# Nanobody design against an MPN domain-containing protein

The target was an MPN domain-containing protein from Gammaproteobacteria.

Target sequence: MQYHDYEVFALLLLDTQHRVIAFRELFRGTLDSASVYPREVVKTALERNAAAVLLIHNHPSRNPEPSRADRELTIKLKDALNMVGTRTLDHIVVACEGCVSLAELGYL

Starting nanobody, numbered sequentially rather than by an antibody scheme: QVQLVESGGGLVQPGGSLRLSCAASGFNFRLNIMNWVRQPPGKGLEWVSGILPNGRLTTYADSVEGRFTIIRDNDKKMVYLQMTSLKTEDTAVYYCARYDILSPPPDPEHEGQGTQVTVSS

Folding the sequences together gives this model.
């Protein structure tokens, strides 16, 4: 995921004690906000009875800095997941130079 | 080569404190959820605590909540477990375990020998 030439968007699904119960890759390719559908994210969380999720996405570039589109998608997904009782704990953007937490940057 | 090296265990009286350490190498530490698991005498592995890659959220088994604190240092690639108010039921071998968020295994993986904690009068 970290070293791909294309973007991957995935969910790490967590239980009430924040233990990982599943990993689901939802998208591969050239990512934009229209490529990740809140309906599919919510469906995935409900199928596993996830209490919480981590959003994970890579940048093919070396720079893990979140774009405006990344930030807007994060809020959209957080809101959708909140409506079904699933908490969004963080969104981690991964690149070869490192990773960035949107929660640490104040975007969650 | 993935390595997780636990230390800091010992013999302590009930109500005492210990701090366990885990030195990590051979993997991208910042992309792993880190955990402590333990194996009481004659029993299977029991999950104790977890901490997210950025360190912002920690979780605990009900039996240790309020008494144990998990800490990570991403620069030094270290995980710690600060244990207080220890009980005889906390007697176990403690292992540091990792969960790679990019290639997640079914369960957190431990690699080290563990460190023995014995709580007795």
């Amino acid at each position: 995921m970290q070293y791909h030439d294309y973007e991957v968007f995935a969910l790490l699904l967590l239980d009430t004690q924040h233990r990982v119960i599943a990993f689901r890759e939802l998208f591969r390719g050239t990512l934009d906000s229209a490529s990740v559908y809140p309906r599919e994210v919510v469906k995935t969380a409900l199928e596993r009875n996830a209490a919480a999720v981590l959003l994970i996405h890579n940048h093919p570039s070396r720079n893990p800095e979140p774009s405006r589109a990344d930030r807007e998608l994060t809020i959209k997904l957080k809101d959708a997941l909140n409506m079904v009782g699933t908490r969004t704990l963080d969104h981690i953007v991964v690149a070869c130079e490192g990773c960035v937490s949107l929660a640490e940057l104040g975007y969650l | 080569q993935v390595q997780l090296v636990e230390s800091g265990g010992g013999l302590v009286q009930p109500g005492g404190s210990l701090r366990l350490s885990c030195a990590a190498s051979g993997f991208n530490f910042r992309l792993n959820i880190m955990n402590w698991v333990r194996q009481p005498p004659g029993k299977g592995l029991e999950w104790v605590s977890g901490i997210l890659p950025n360190g912002r959220l920690t979780t605990y088994a009900d039996s240790v909540e309020g008494r144990f604190t998990i800490i990570r240092d991403n620069d030094k690639k270290m995980v710690y477990l600060q244990m207080t108010s220890l009980k005889t039921e906390d007697t176990a071998v403690y292992y540091c375990a990792r969960y790679d968020i990019l290639s997640p295994p079914p369960d957190p993986e431990h690699e080290g020998q563990g460190t023995q904690v014995t709580v007795s009068s």

All structures and effects on binding described here were computed, and none was measured.

## The binder's CDR2 and CDR3 loops

For the N54L/P106A design, predicted affinity improved over the starting nanobody, which could not be placed reliably on the target. In the new complex, binder Leu54 rested against target Ser101, while binder Ala106 made no consistent contact. Either a more hydrophobic side chain at 54 or a freer backbone at 106 could have helped, and both edits were carried forward.

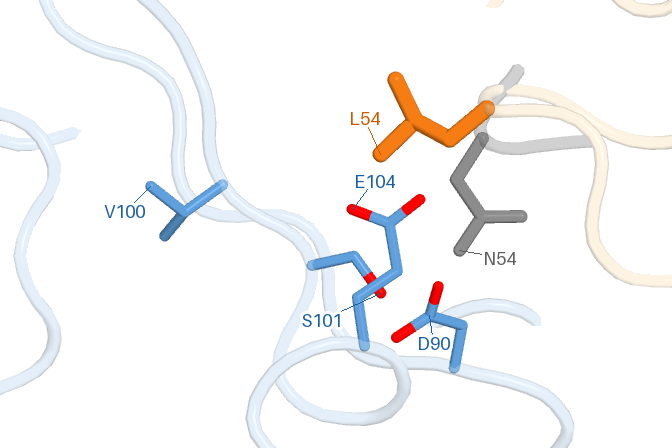
The N54L edit beside target Asp90, Val100, Ser101 and Glu104, with the old side chain in gray, the new one in orange and target residues in blue. Only one of the repeated predictions is pictured each time, with dashes for its possible hydrogen bonds; the description keeps to bonds found in a majority of the models.

When Y99F was compared with the best design so far, the predicted advantage lay with the existing design, so Tyr99 stayed. Both rings lay against target Val20. The edit removed only a hydroxyl group, which apparently mattered, although the contacts did not show why.

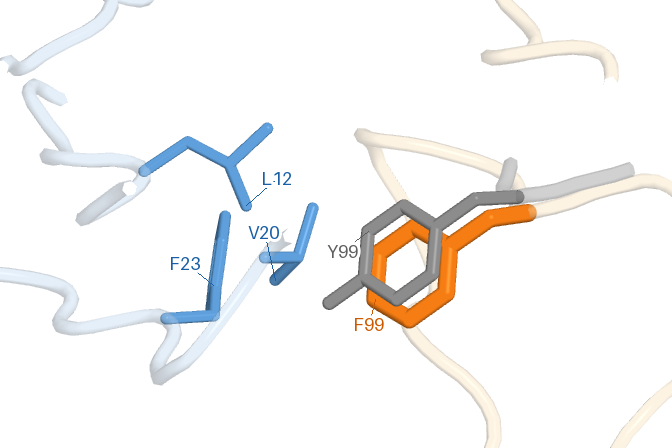
The Y99F edit with target Leu12, Val20 and Phe23.

The L57G design outperformed the best design so far in predicted binding and replaced it. Binder Leu57 had touched target Leu89, whereas glycine had no stable partner, but elsewhere binder Ile101 gained a contact with target Ile92. Removing a side chain in CDR2 may have let the nanobody settle in a way that suited CDR3.

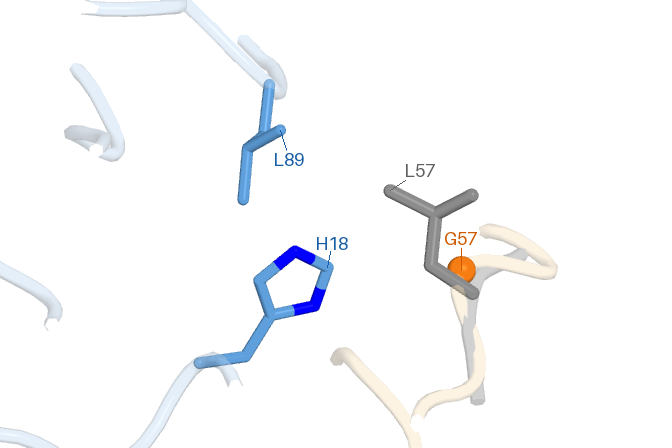
The L57G edit with target His18 and Leu89.

Computationally, the binder carrying L54G/T59M bound less well than the best design so far and was set aside. Binder Leu54 had covered target Val100 and Ser101, while glycine only grazed Asp90, Ser101 and Glu104. Binder Met59 still reached target His18 but lost threonine's contact with Gln17, including a hydrogen bond to its backbone. Binder Trp47 also shifted from target Gln17 and Arg19 to His18. Either edit could have caused the decline.

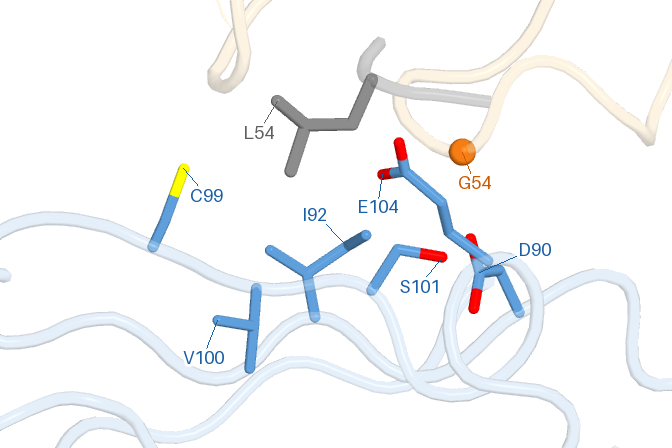
The L54G edit with target Asp90, Val100, Ser101 and Glu104.

With P53Y/I101R, the binder's predicted hold loosened greatly, and neither edit was kept. Binder Pro53 had sat against target Ile92, and binder Ile101 against target Leu12, Ile56 and Ile92; the variant had no dependable placement. A charged arginine would be expected to suit that hydrophobic patch poorly, though the bulky tyrosine may also have interfered.

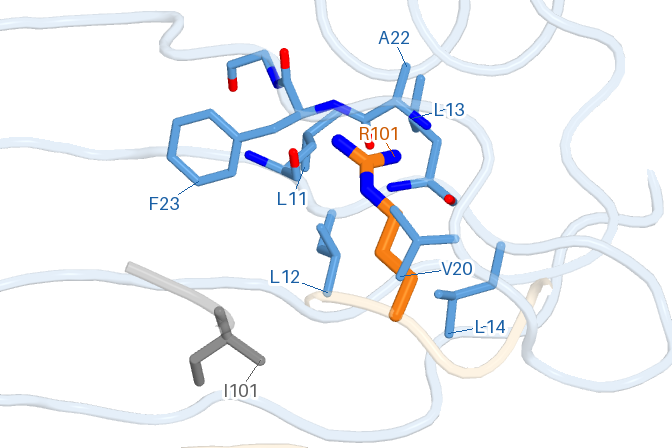
The I101R edit, laid onto the earlier design's pose, near target Leu12, Leu14, Val20 and Phe23.

When L52Q/L102T was introduced into the best design so far, predicted binding declined sharply, so both leucines stayed. Binder Leu52 had met target His18, Leu54 and Leu89, of which glutamine kept only Leu89. At binder position 102, threonine touched target Met1 instead of Val94. Both edits brought polar groups to largely nonpolar surfaces, a plausible cost in each case.

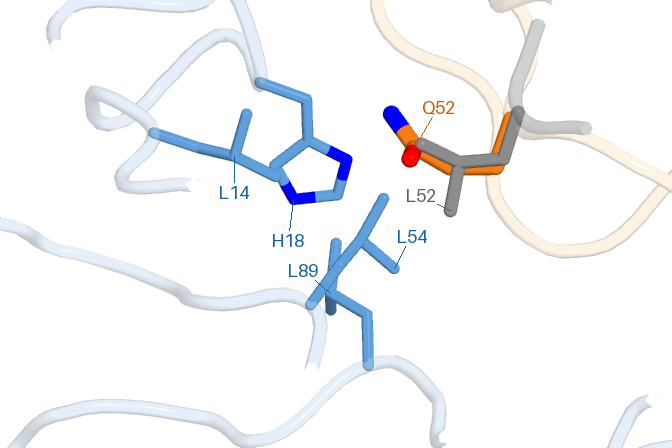
The L52Q edit with target Leu14, His18, Leu54 and Leu89.

## CDR1 and the far side of CDR3

For the N28S/I33V design, predicted affinity fell far below that of the best design so far, and the pair was dropped. Binder Asn28 had lacked a regular partner, and Ile33 had only brushed target Leu12, Leu14 and Val20, yet the variant could not be positioned with confidence. Such sparse contacts did not explain so large a loss.

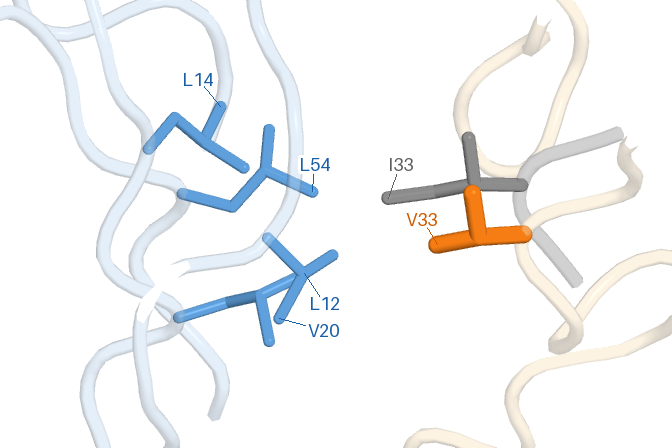
The I33V edit with target Leu12, Leu14, Val20 and Leu54.

Between L31K/P104G and the best design so far, the predictions strongly favored keeping the existing design. Binder Leu31 had leaned on target Val94 and Cys99, and binder Pro104 on target Phe23; after the edits, no reliable complex emerged. Lysine put a charge where a hydrophobic contact had been, and glycine removed proline's ring and rigidity, so either could have been responsible.

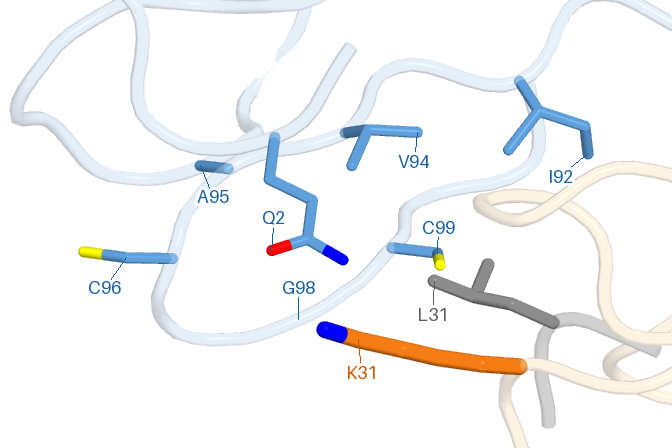
The L31K edit with target Ile92, Val94, Cys96 and Cys99.

## Around target Gln17, Leu89 and Asp90

The L54I/T59S design surpassed the best design so far in predicted binding, and both edits were adopted. Binder Ile54 traded leucine's packing against target Val100 and Ser101 for light contact with Asp90, Ser101, Ala103 and Glu104. Binder Ser59 lost target His18 but, unlike the earlier methionine, had a hydroxyl and preserved the hydrogen bond to the Gln17 backbone. The benefit may have been indirect: binder Arg30 gained a salt bridge with target Glu104, and the backbone of binder Tyr60 gained a hydrogen bond to target Gln17.

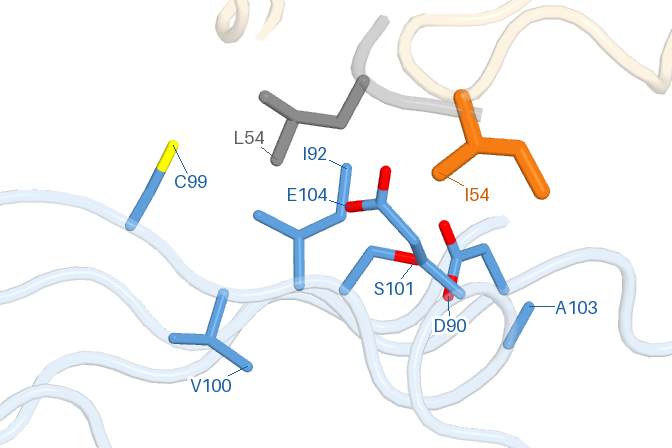
The L54I edit with target Asp90, Ser101, Ala103 and Glu104.

In the calculations, the binder carrying L52I/L102K compared unfavorably with the best design so far and was discarded. Binder Ile52 kept target Leu89 but lost His18, while binder Lys102 kept target Val94 but lost Met1. A new hydrogen bond from binder Arg30 to the backbone of target Cys99, and a contact between binder Tyr99 and target Leu12, apparently did not compensate.

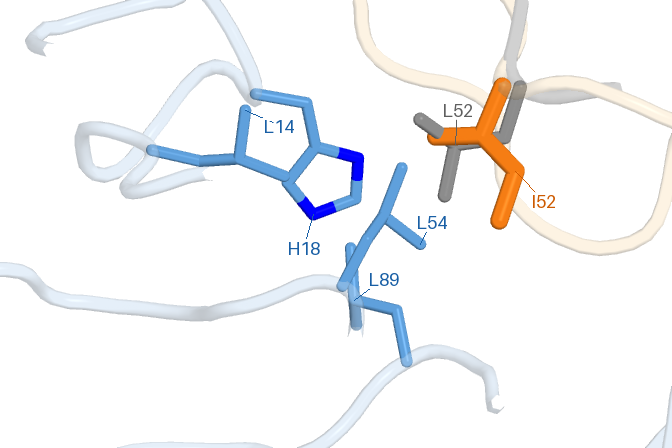
The L52I edit with target Leu14, His18, Leu54 and Leu89.

With I33L/I54N, the modelled hold tightened, and this became the best design so far. Binder Leu33 skimmed target Leu12, Val20 and Leu54, as isoleucine had, and now His18 too. Binder Asn54 replaced glancing contacts with a hydrogen bond to target Asp90 and packing against Glu104. An amide plausibly suited these acidic neighbors, although its effect was not separated from that of I33L. Asparagine was also the starting residue, so the gain from N54L/P106A had not established that this position needed a hydrophobic side chain.

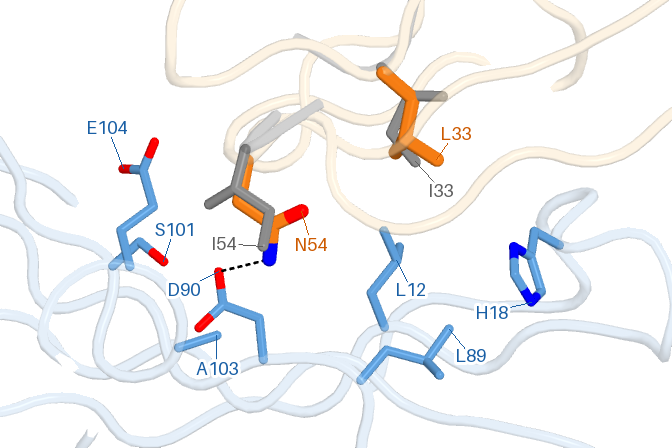
The I54N and I33L edits with target Leu12, His18, Asp90 and Glu104.

When L52I alone was introduced into the best design so far, predicted binding held about steady, and Leu52 was retained. Both isomers contacted target His18 and Leu89. Binder Leu33 settled onto target Val20 and binder Asn54 gained a hydrogen bond to the backbone of target Leu89, while binder Ile101 lost target Ile92. The tie suggested that L102K had been the costly half of L52I/L102K, though that pair was tested in a different background.

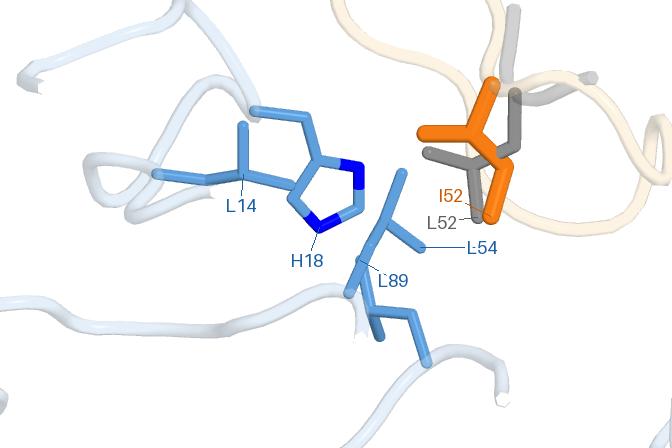
The single L52I edit beside target Leu14, His18, Leu54 and Leu89.

For the L33F/L52I design, computed affinity dropped steeply, and the best design so far stood. Binder Phe33 pressed against target Leu12, Leu14, Val20 and Leu54, where leucine had made only light contact. As with L52I alone, binder position 52 kept its partners and Ile101 lost target Ile92. Since that edit had been about neutral, the damage pointed to L33F. The ring probably crowded the site, showing that fuller contact need not mean a better fit.

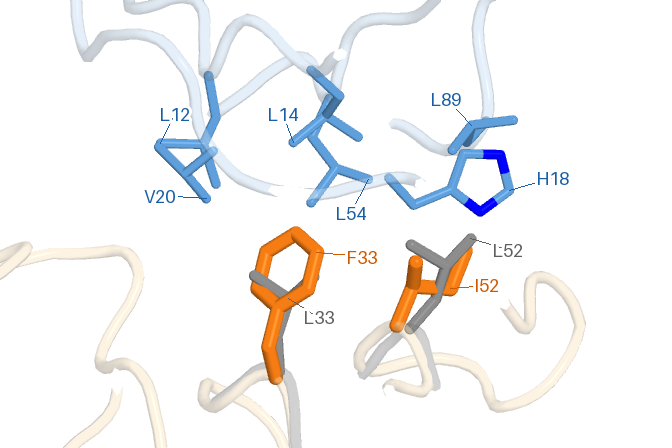
The L33F and L52I edits with target Leu12, Leu14, His18, Val20, Leu54 and Leu89.

Set against the best design so far, P53A/S59A was at a large predicted disadvantage and was rejected. Binder Pro53 had fitted against target Leu54 and Ile92, and binder Ser59 had hydrogen-bonded to the backbone of target Gln17. The variant's placement was uncertain. Alanine offers neither proline's backbone constraint nor serine's hydroxyl, and either loss might have mattered.

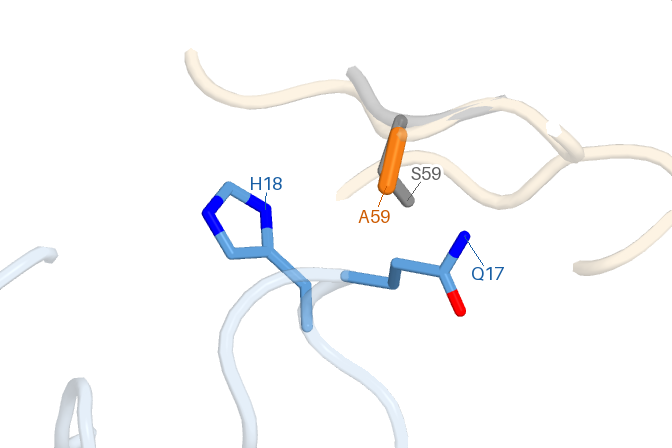
The S59A edit, laid onto the earlier design's pose, with target Gln17 and His18.

## Around target Met1, Val20 and Val94

The L31I/Y99W design fell well short of the best design so far in predicted binding and was not kept. Binder Ile31 retained target Cys99 but lost Val94, while binder Trp99 met target Val20 as tyrosine had. Both residues stayed in their chemical class, so altered branching or ring size may have spoiled the fit.

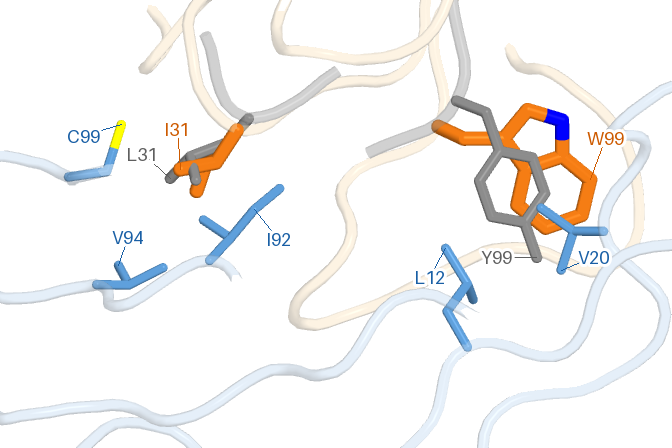
The L31I and Y99W edits with target Leu12, Val20, Val94 and Cys99.

Computationally, the binder carrying L31M/L102R bound much less favorably than the best design so far and was dropped. Binder Met31 preserved the contacts with target Val94 and Cys99, but binder Arg102 lost Val94 and kept only Met1. Binder Pro105 took over target Phe23 from Pro104 and also reached target Ala22, while binder Pro53 lost target Leu54. This suggested a shift in CDR3, although neither edit was tested alone.

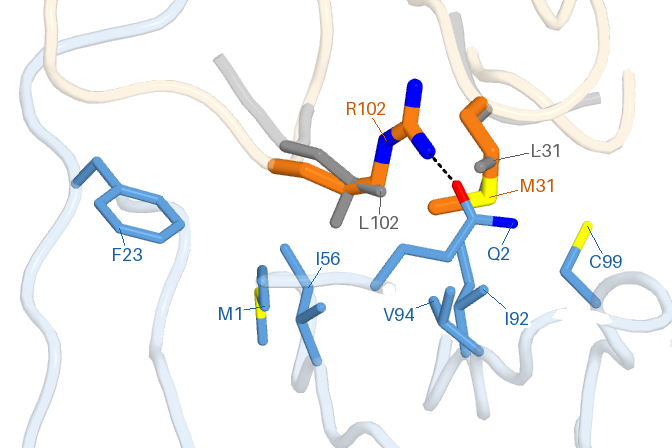
The L31M and L102R edits with target Met1, Phe23, Val94 and Cys99.

With Y99M/L102N, the predicted hold weakened markedly, and neither edit was adopted. Binder Tyr99 had rested on target Val20, and binder Leu102 on target Met1 and Val94; the variant gave no trustworthy arrangement. Losing the aromatic ring, bringing an amide to a hydrophobic surface, or both could have accounted for this.

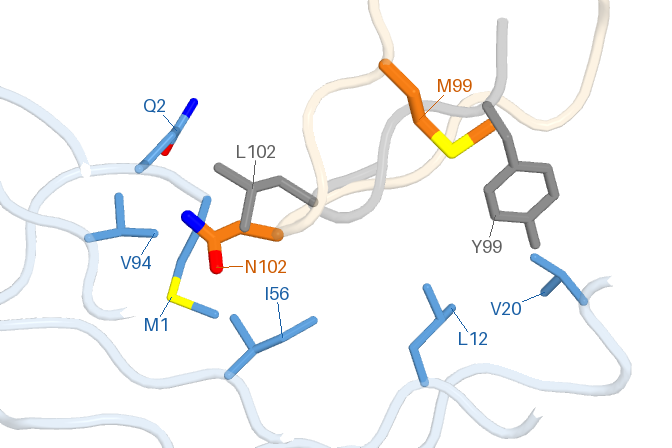
The L102N and Y99M edits with target Met1, Leu12, Val20 and Val94.

When L31G was introduced into the best design so far, predicted binding declined, so Leu31 stayed. Glycine lost target Val94 and scarcely reached Cys99, although binder Tyr99 gained target Leu12. This single edit supported the inference that leucine's packing at position 31 was useful.

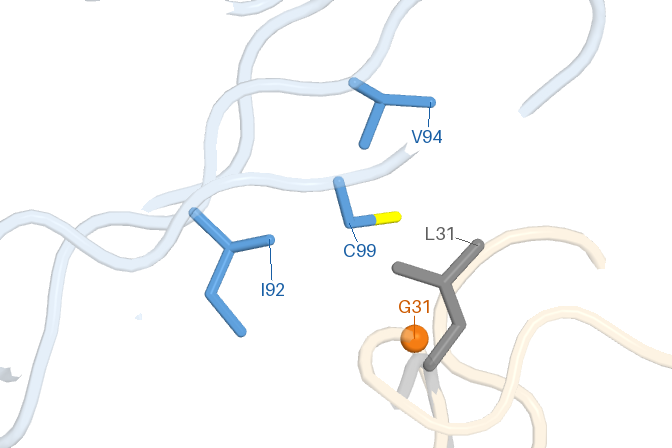
The L31G edit with target Ile92, Val94 and Cys99.

For the L52W/L102Y design, predicted affinity was far lower than for the best design so far, and the pair was rejected. Binder Leu52 had contacted target His18 and Leu89, and binder Leu102 target Met1 and Val94. With aromatic rings at both positions, the nanobody could not be placed reliably, perhaps because one or both were too large.

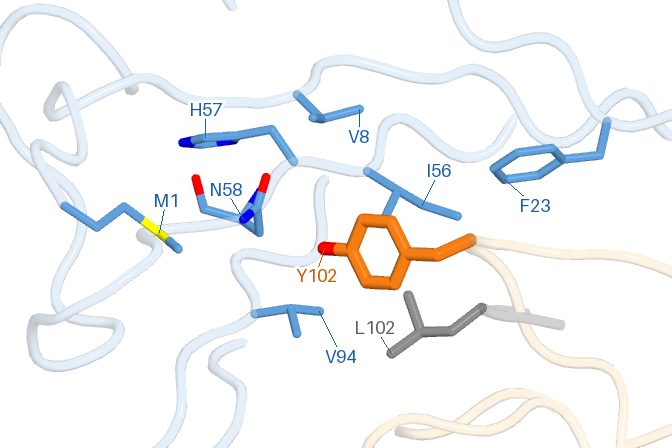
The L102Y edit with target Met1, Phe23, Ile56 and Val94.

## The interface as a whole

The best design overall was the one produced by I33L/I54N, and its predicted binding was far better than that of the start. It had a confidently modelled interface and carried the net edits I33L/L57G/T59S/P106A, position 54 having returned to asparagine.

Final sequence: QVQLVESGGGLVQPGGSLRLSCAASGFNFRLNLMNWVRQPPGKGLEWVSGILPNGRGTSYADSVEGRFTIIRDNDKKMVYLQMTSLKTEDTAVYYCARYDILSPPADPEHEGQGTQVTVSS

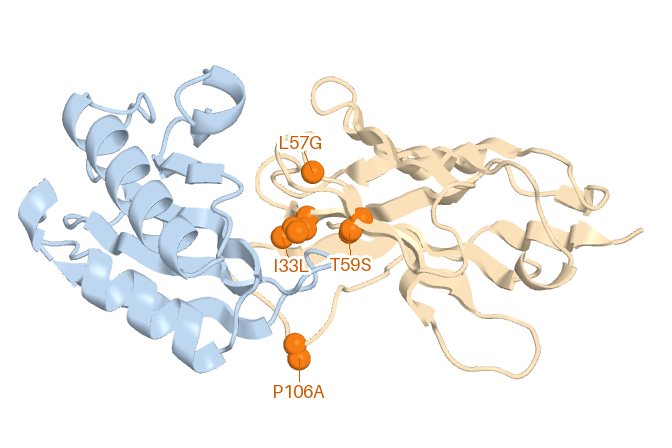
The final complex, with the target in pale blue, the binder in pale orange and the side chains that differ from the start as orange spheres.

The predictions favored medium-sized hydrophobic side chains over the target's nonpolar surface: binder Leu31 on target Val94 and Cys99, leucine or isoleucine at binder position 52 on target His18 and Leu89, binder Ile101 on target Leu12, Ile56 and Ile92, and binder Leu102 on target Met1 and Val94. Rings completed the packing, with binder Pro53 on target Leu54 and Ile92, binder Tyr99 on target Val20, and binder Pro104 on target Phe23.

The favored design also made specific hydrogen bonds. These joined binder Asn54 to target Asp90, binder Arg56 to the backbone of target Ala103, and binder Ser59 and the Tyr60 backbone to target Gln17.

The clearest predicted preferences in the binder were for glycine over leucine at 57, leucine over glycine at 31, tyrosine over phenylalanine at 99 and leucine over phenylalanine at 33. The predictions also argued against charged, polar or much larger residues at the aliphatic positions, and against losing the contacting prolines or the hydroxyl at 59, although those lessons rested on paired edits.